Editing an antibody Fv against a DUF739 family protein

The target is a DUF739 family protein from Dysosmobacter, or possibly one domain of it. Its site is mostly helical, mixing exposed leucines and a tyrosine with acidic and basic side chains.

Target sequence: MKIPRYGKLSARLRELGLSQTDLAYALHLSPGAISQRMQGNTAWNIEEMYRTMELCRISPEEMHIYFPDPATQRGRRSA

Starting heavy-chain and light-chain variable domains: VH: DVQLQESGPGLVKPSQSLSLTCTVTGYSITSALFANWIRQFPGNKLEWMGYIDVSGSTYYNPSLKSRISITRDTSKNQFFLQLNSVTTEDTATYYCAIRDGYTDYWGQGTLVTVSA VL: DIVLTQSPTIMSVSPGEKVTLTCSASSSVSNRDMYWYQQKPGSSPKVWIYSASNLASGVPARFSGSGSGTSYSLTISSMEAEDAASYFCLQHGQYPPTFGGGTKLELK

Numbering is sequential along each chain. Every structure and effect here comes from comparing computed models, not from measurement.

Mutant 1. Once heavy-chain Ser31 to Val, Phe34 to Leu and Asp53 to Gly are in the sequence, predicted affinity is far lower. The original residues meet target Arg57, Leu18 and Leu55, respectively. The mutant has no reliable placement, so its contacts cannot be read. The starting design remains the running best.

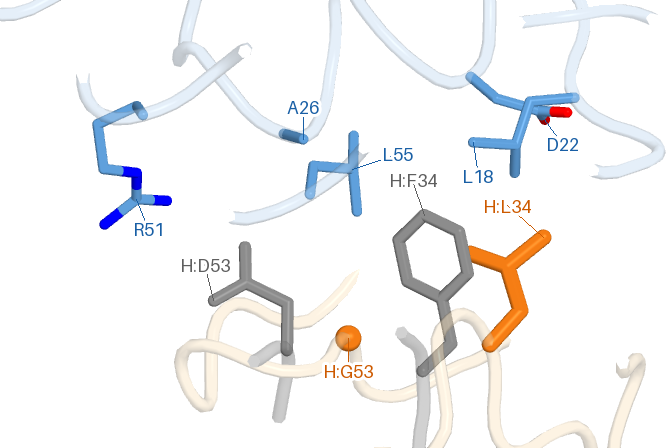
Heavy-chain Phe34 to Leu and Asp53 to Gly near target Leu18 and Leu55, with old side chains gray, new ones orange and target residues blue. Dashes in these pictures mark polar contacts in a single prediction; the text follows the consensus of the predictions, so the two can differ.

Mutant 2. Relative to the running best, heavy-chain Phe34 to Trp, Thr58 to Val and Arg99 to Tyr greatly weaken the predicted association. Heavy-chain Arg99 normally forms a salt bridge with target Asp22 and hydrogen-bonds to the target Gly17 backbone. Tyrosine cannot supply that charge, which may help explain why no convincing complex emerges.

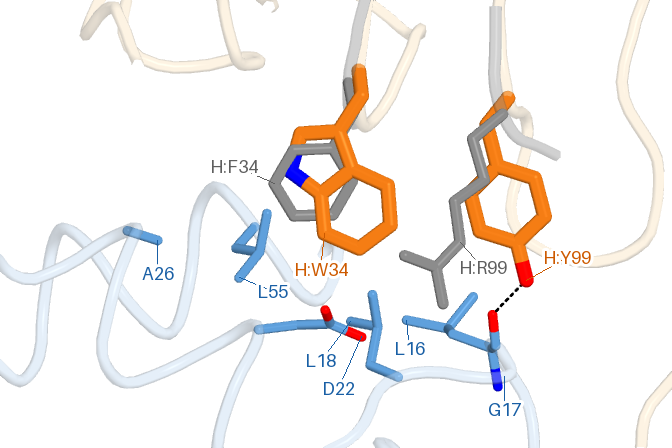
Heavy-chain Phe34 to Trp and Arg99 to Tyr near target Gly17, Leu18 and Asp22.

Mutant 3. The variant with heavy-chain Phe34 to Ala and Tyr59 to Phe, plus light-chain Tyr95 to Phe, is predicted to be a much weaker binder. Alanine removes the ring lying against target Leu18, and light-chain Tyr95, hydrogen-bonded to target Asp22, loses its hydroxyl. Either could matter, but the docking is too uncertain to tell.

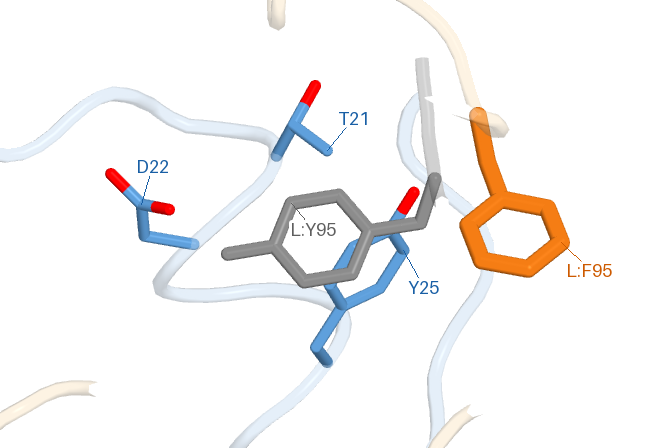
Light-chain Tyr95 to Phe near target Thr21, Asp22 and Tyr25.

Mutant 4. If heavy-chain Ser57 to Tyr and Gly101 to Leu go ahead with light-chain Asp33 to Lys, the running best is expected to be the far better binder. Heavy-chain Ser57 hydrogen-bonds to target His28, while the other original residues only graze the target. The larger replacements may crowd the interface, though no dependable model shows this.

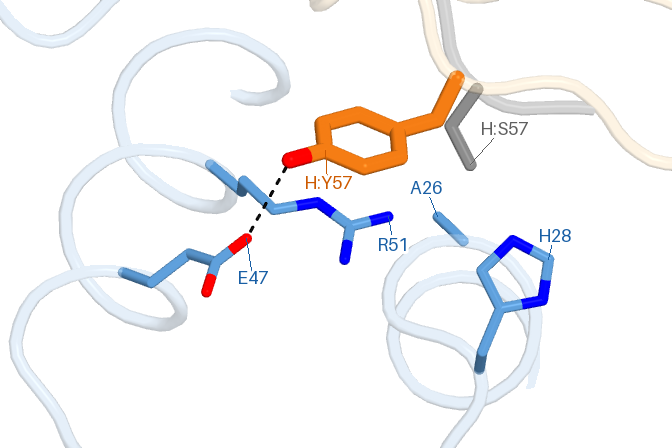
Heavy-chain Ser57 to Tyr near target His28 and Arg51.

Mutant 5. With heavy-chain Leu33 to Ala and Tyr102 to Asp in place, the binder is predicted to bind much worse. The leucine covers target Leu18 and Leu55, and the tyrosine lies over target Gly17 and hydrogen-bonds to the target Arg14 backbone. Losing this bulk may be why the mutant finds no clear position.

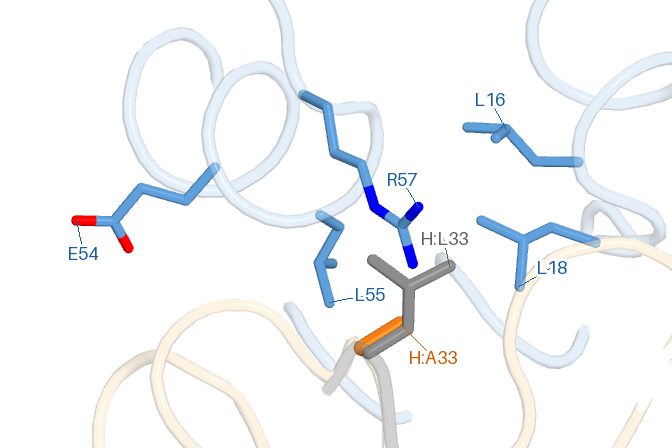
Heavy-chain Leu33 to Ala near target Leu18 and Leu55.

Mutant 6. Once light-chain Arg32 to Asp and Gln94 to Ser are in the sequence, predicted affinity is higher. The arginine hydrogen-bonds to the target Leu18 backbone but sits against target Arg14, so removing it probably relieves repulsion. Both new residues make only glancing contact, while light-chain Asp33 gains hydrogen bonds to target Ser19 and Thr21. This becomes the running best.

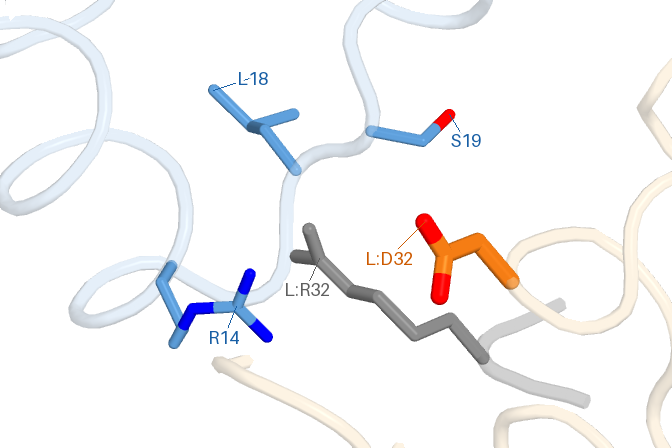
Light-chain Arg32 to Asp near target Arg14, Leu18 and Ser19.

Mutant 7. Relative to the running best, heavy-chain Ser31 to Glu and light-chain Tyr95 to Leu sharply weaken the modelled association. The glutamate loses the serine's backbone hydrogen bond to target Arg57 and forms no salt bridge. The leucine keeps contact with target Tyr25, but heavy-chain Tyr59 loses it, suggesting a poorer fit around that ring.

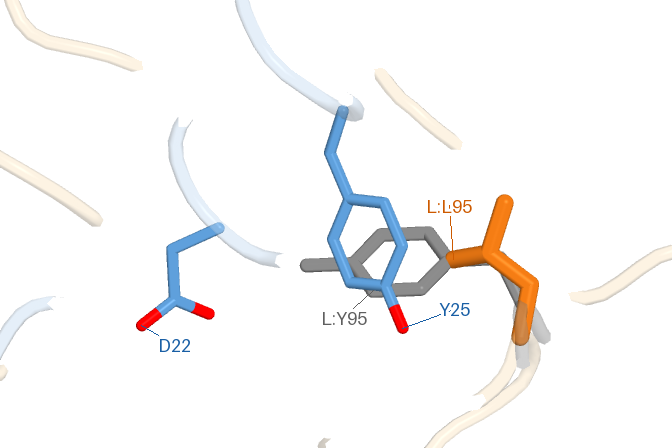
Light-chain Tyr95 to Leu near target Asp22 and Tyr25.

Mutant 8. The variant with heavy-chain Tyr59 to Phe, plus light-chain Gly93 to Ala and Ser94 to Tyr, is a weaker predicted binder than the running best. The phenylalanine still rests against target Tyr25 and His28, and both light-chain positions remain peripheral. The contacts do not explain the decline.

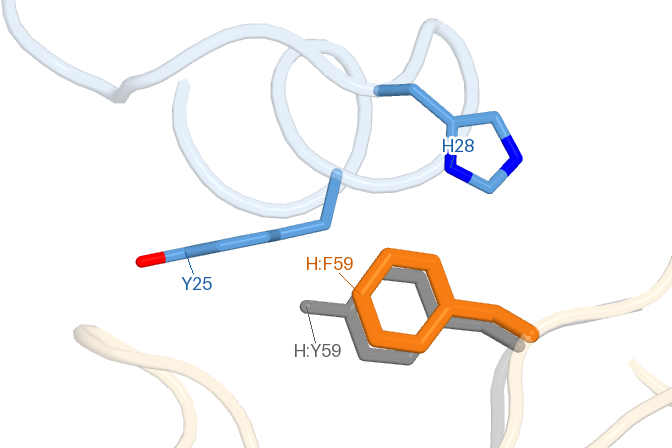
Heavy-chain Tyr59 to Phe near target Tyr25 and His28.

Mutant 9. If heavy-chain Leu33 to His and Tyr59 to Asn go ahead with light-chain His92 to Lys, the running best is expected to be outperformed. The new histidine reaches target Leu55 as well as Leu18. The asparagine trades ring contacts for a hydrogen bond to the target Tyr25 backbone. The lysine turns a hydrogen bond with target Asp22 into a salt bridge. Any of these could contribute, and all carry forward.

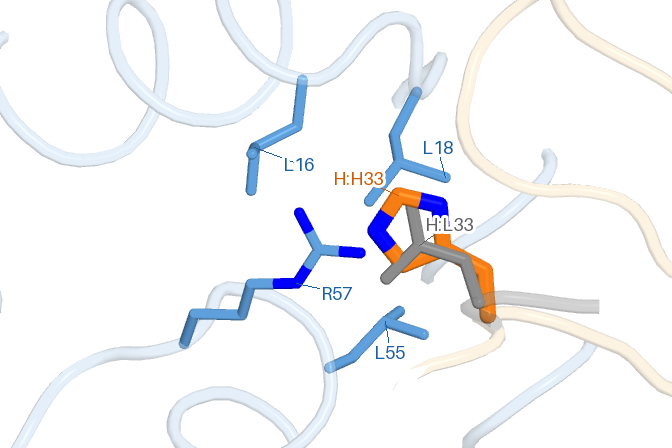
Heavy-chain Leu33 to His near target Leu18 and Leu55.

Mutant 10. With light-chain Gly93 to Asn and Tyr95 to Ala in place, predicted binding is much worse. The asparagine only skims the target. The alanine still touches target Tyr25 and adds a backbone hydrogen bond, but a methyl group probably replaces an aromatic ring poorly. Heavy-chain Thr58 also loses its backbone hydrogen bond to target His28.

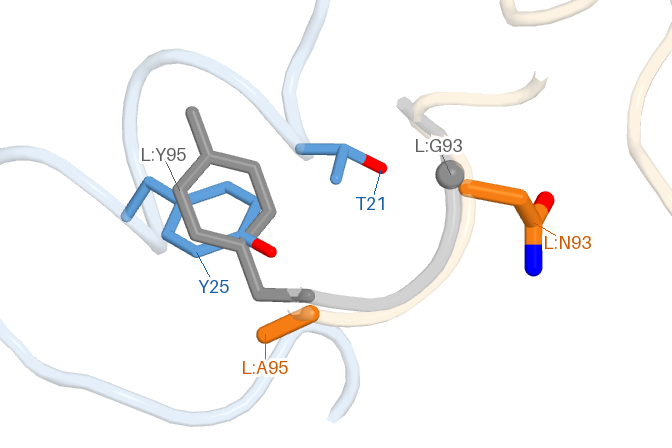
Light-chain Gly93 to Asn and Tyr95 to Ala near target Thr21 and Tyr25.

Mutant 11. Once heavy-chain Phe34 to Tyr and Ser55 to Lys are in the sequence, predicted affinity is far lower. The phenylalanine fits against target Leu18 and Asp22, perhaps with no room for a hydroxyl. The lysine also puts positive charge near target Arg51. Without a trustworthy complex, both explanations are tentative.

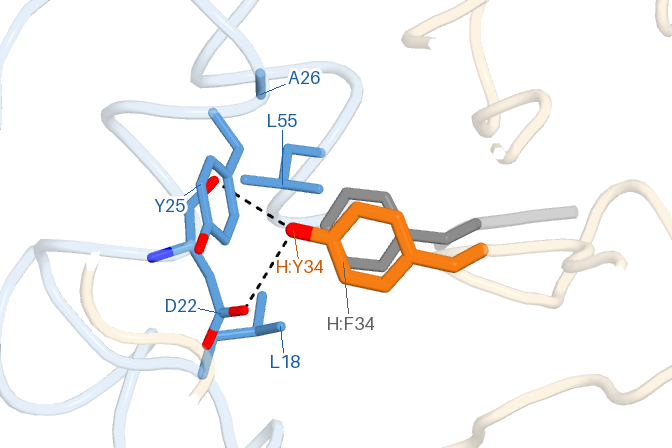
Heavy-chain Phe34 to Tyr near target Leu18 and Asp22.

Mutant 12. Relative to the running best, heavy-chain Tyr27 to Trp, His33 to Tyr and Ser55 to His greatly weaken the predicted association. The tryptophan makes no lasting contact, while the new tyrosine hydrogen-bonds to target Arg57 and the new histidine to target Glu54. However, heavy-chain Asp100 loses its salt bridge to target Arg57, and heavy-chain Val54 leaves target Glu54. The newcomers may displace better partners.

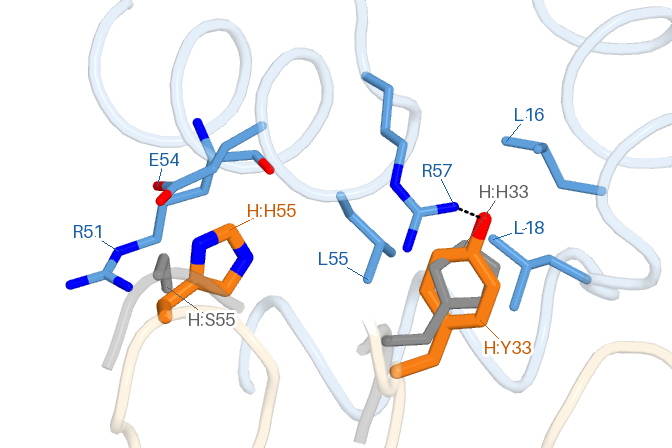
Heavy-chain His33 to Tyr and Ser55 to His near target Leu18, Glu54 and Arg57.

Mutant 13. The variant with heavy-chain Ser55 to Ile and Gly101 to Tyr is expected to be a much weaker binder. Formerly faint contacts grow: isoleucine meets target Arg51 and Glu54, and tyrosine meets target Leu16 and Arg57. Heavy-chain Val54 again leaves target Glu54, but the contacts hardly explain so large a drop. Replacing glycine may strain heavy-chain CDR3.

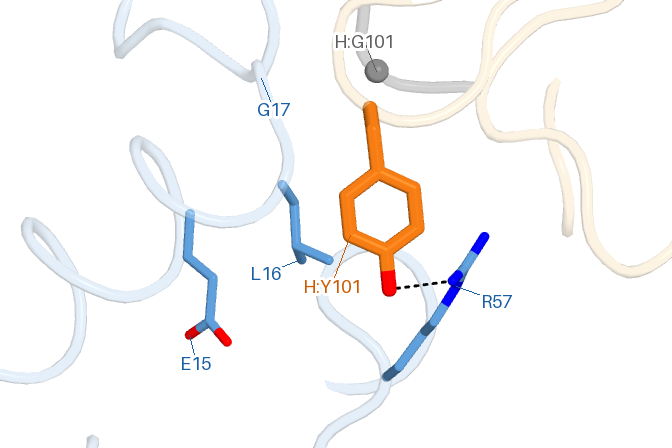
Heavy-chain Gly101 to Tyr near target Leu16 and Arg57.

Mutant 14. If heavy-chain Thr58 to Ile and Asn59 to Tyr go ahead with light-chain Lys92 to Arg, the running best is predicted to remain the better binder. The isoleucine keeps the backbone hydrogen bond to target His28. The tyrosine regains ring contacts but gives up the bond to the target Tyr25 backbone. The arginine loses the salt bridge to target Asp22, suggesting that positive charge alone is insufficient.

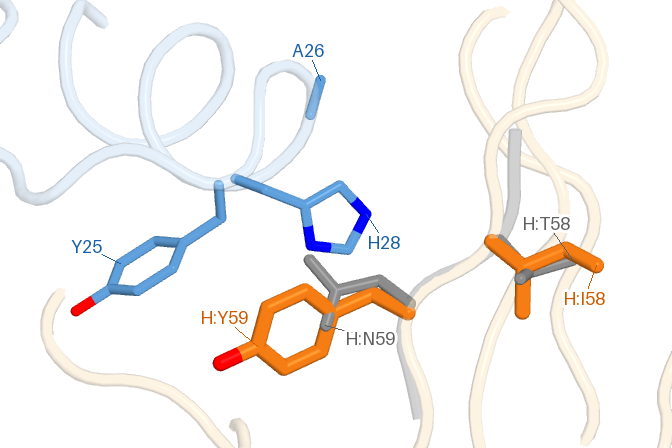
Heavy-chain Asn59 to Tyr and Thr58 to Ile near target Tyr25 and His28.

Mutant 15. With heavy-chain Ser57 to Pro and light-chain Gly93 to Leu and Tyr95 to Glu in place, modelled binding is much worse. Proline loses the serine's hydrogen bond to target Arg51. The leucine reaches target Pro31, and both light-chain replacements form backbone hydrogen bonds to target Tyr25. Those gains may not offset swapping an aromatic ring for an acid near target Asp22.

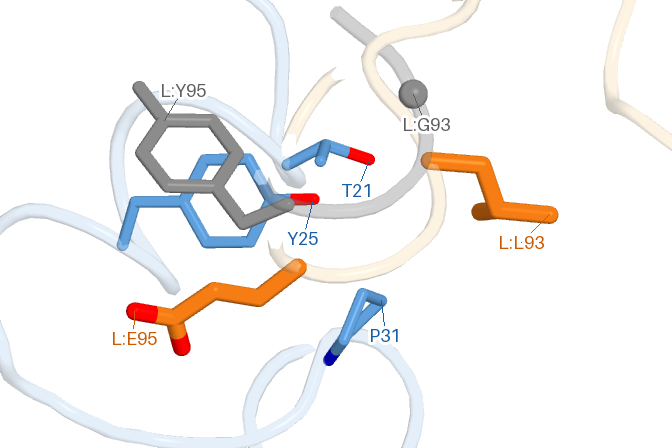
Light-chain Gly93 to Leu and Tyr95 to Glu near target Tyr25 and Pro31.

Mutant 16. Once heavy-chain His33 to Asn, heavy-chain Asp53 to Asn and light-chain Tyr95 to Arg are in the sequence, predicted affinity is far lower. Heavy-chain Asn33 keeps the leucine contacts and hydrogen-bonds to the target Leu55 backbone, and the arginine stays against target Tyr25. The cost may lie in removing the acid near target Arg51, losing the light-chain ring, or breaking the bond between heavy-chain Thr58 and target His28.

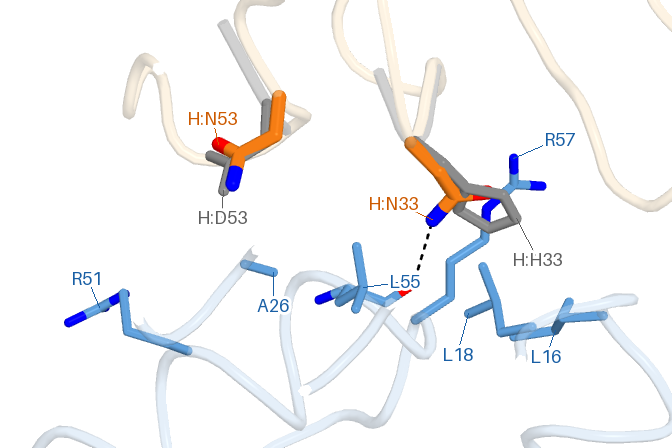
Heavy-chain His33 to Asn and Asp53 to Asn near target Leu18, Arg51 and Leu55.

Mutant 17. Relative to the running best, heavy-chain Ser57 to Asp and Asp104 to Gln, with light-chain Gly93 to Trp, strengthen the predicted association. The new aspartate turns a hydrogen bond with target Arg51 into a salt bridge and also hydrogen-bonds to target His28. Where glycine scarcely reaches, tryptophan covers target Thr21 and Pro31, with a backbone hydrogen bond to target Tyr25. Heavy-chain position 104 has no stable target contact either way. The gain probably comes from the aspartate or tryptophan, though neither is tested alone. All the edits are kept.

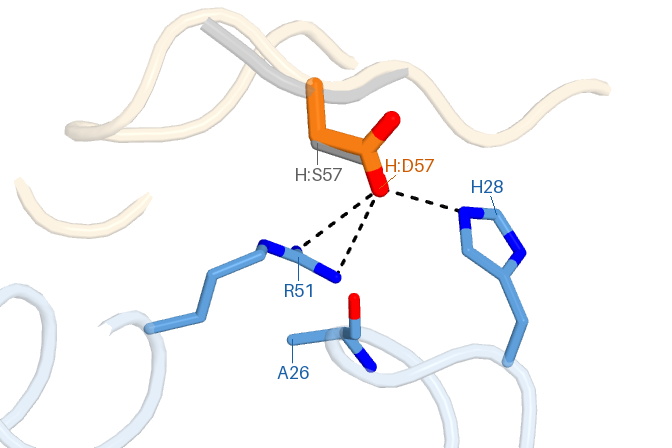
Heavy-chain Ser57 to Asp near target His28 and Arg51.

The overall best is mutant 17, which also carries the edits of mutants 6 and 9. Its interface is confidently modelled, and it is predicted to bind far better than the start.

Final sequences: VH: DVQLQESGPGLVKPSQSLSLTCTVTGYSITSAHFANWIRQFPGNKLEWMGYIDVSGDTNYNPSLKSRISITRDTSKNQFFLQLNSVTTEDTATYYCAIRDGYTQYWGQGTLVTVSA VL: DIVLTQSPTIMSVSPGEKVTLTCSASSSVSNDDMYWYQQKPGSSPKVWIYSASNLASGVPARFSGSGSGTSYSLTISSMEAEDAASYFCLQKWSYPPTFGGGTKLELK

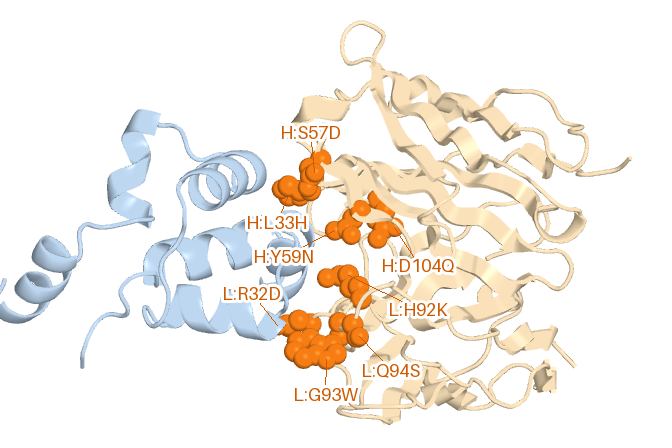
The whole final complex, with the target pale blue, the binder pale orange and side chains that differ from the start as orange spheres.

Because edits always come in groups, preferences at single positions are inferences. The predictions favor matched charges: heavy-chain Arg99 and light-chain Lys92 at target Asp22, heavy-chain Asp53 and Asp57 at target Arg51, and heavy-chain Asp100 at target Arg57. They favor rings over the nonpolar surface: heavy-chain His33 and Phe34 on target Leu18 and Leu55, light-chain Trp93 on target Thr21 and Pro31, and light-chain Tyr95 on target Tyr25. Small polar side chains complete the fit, with heavy-chain Asn59 at the target Tyr25 backbone and light-chain Asp33 at target Ser19 and Thr21.

The predictions argue against positive charge at light-chain position 32, beside target Arg14. They also disfavor replacing heavy-chain Phe34 or light-chain Tyr95, and enlarging heavy-chain Ser55 or Gly101, since every mutant that does so fares far worse, even when it adds contacts.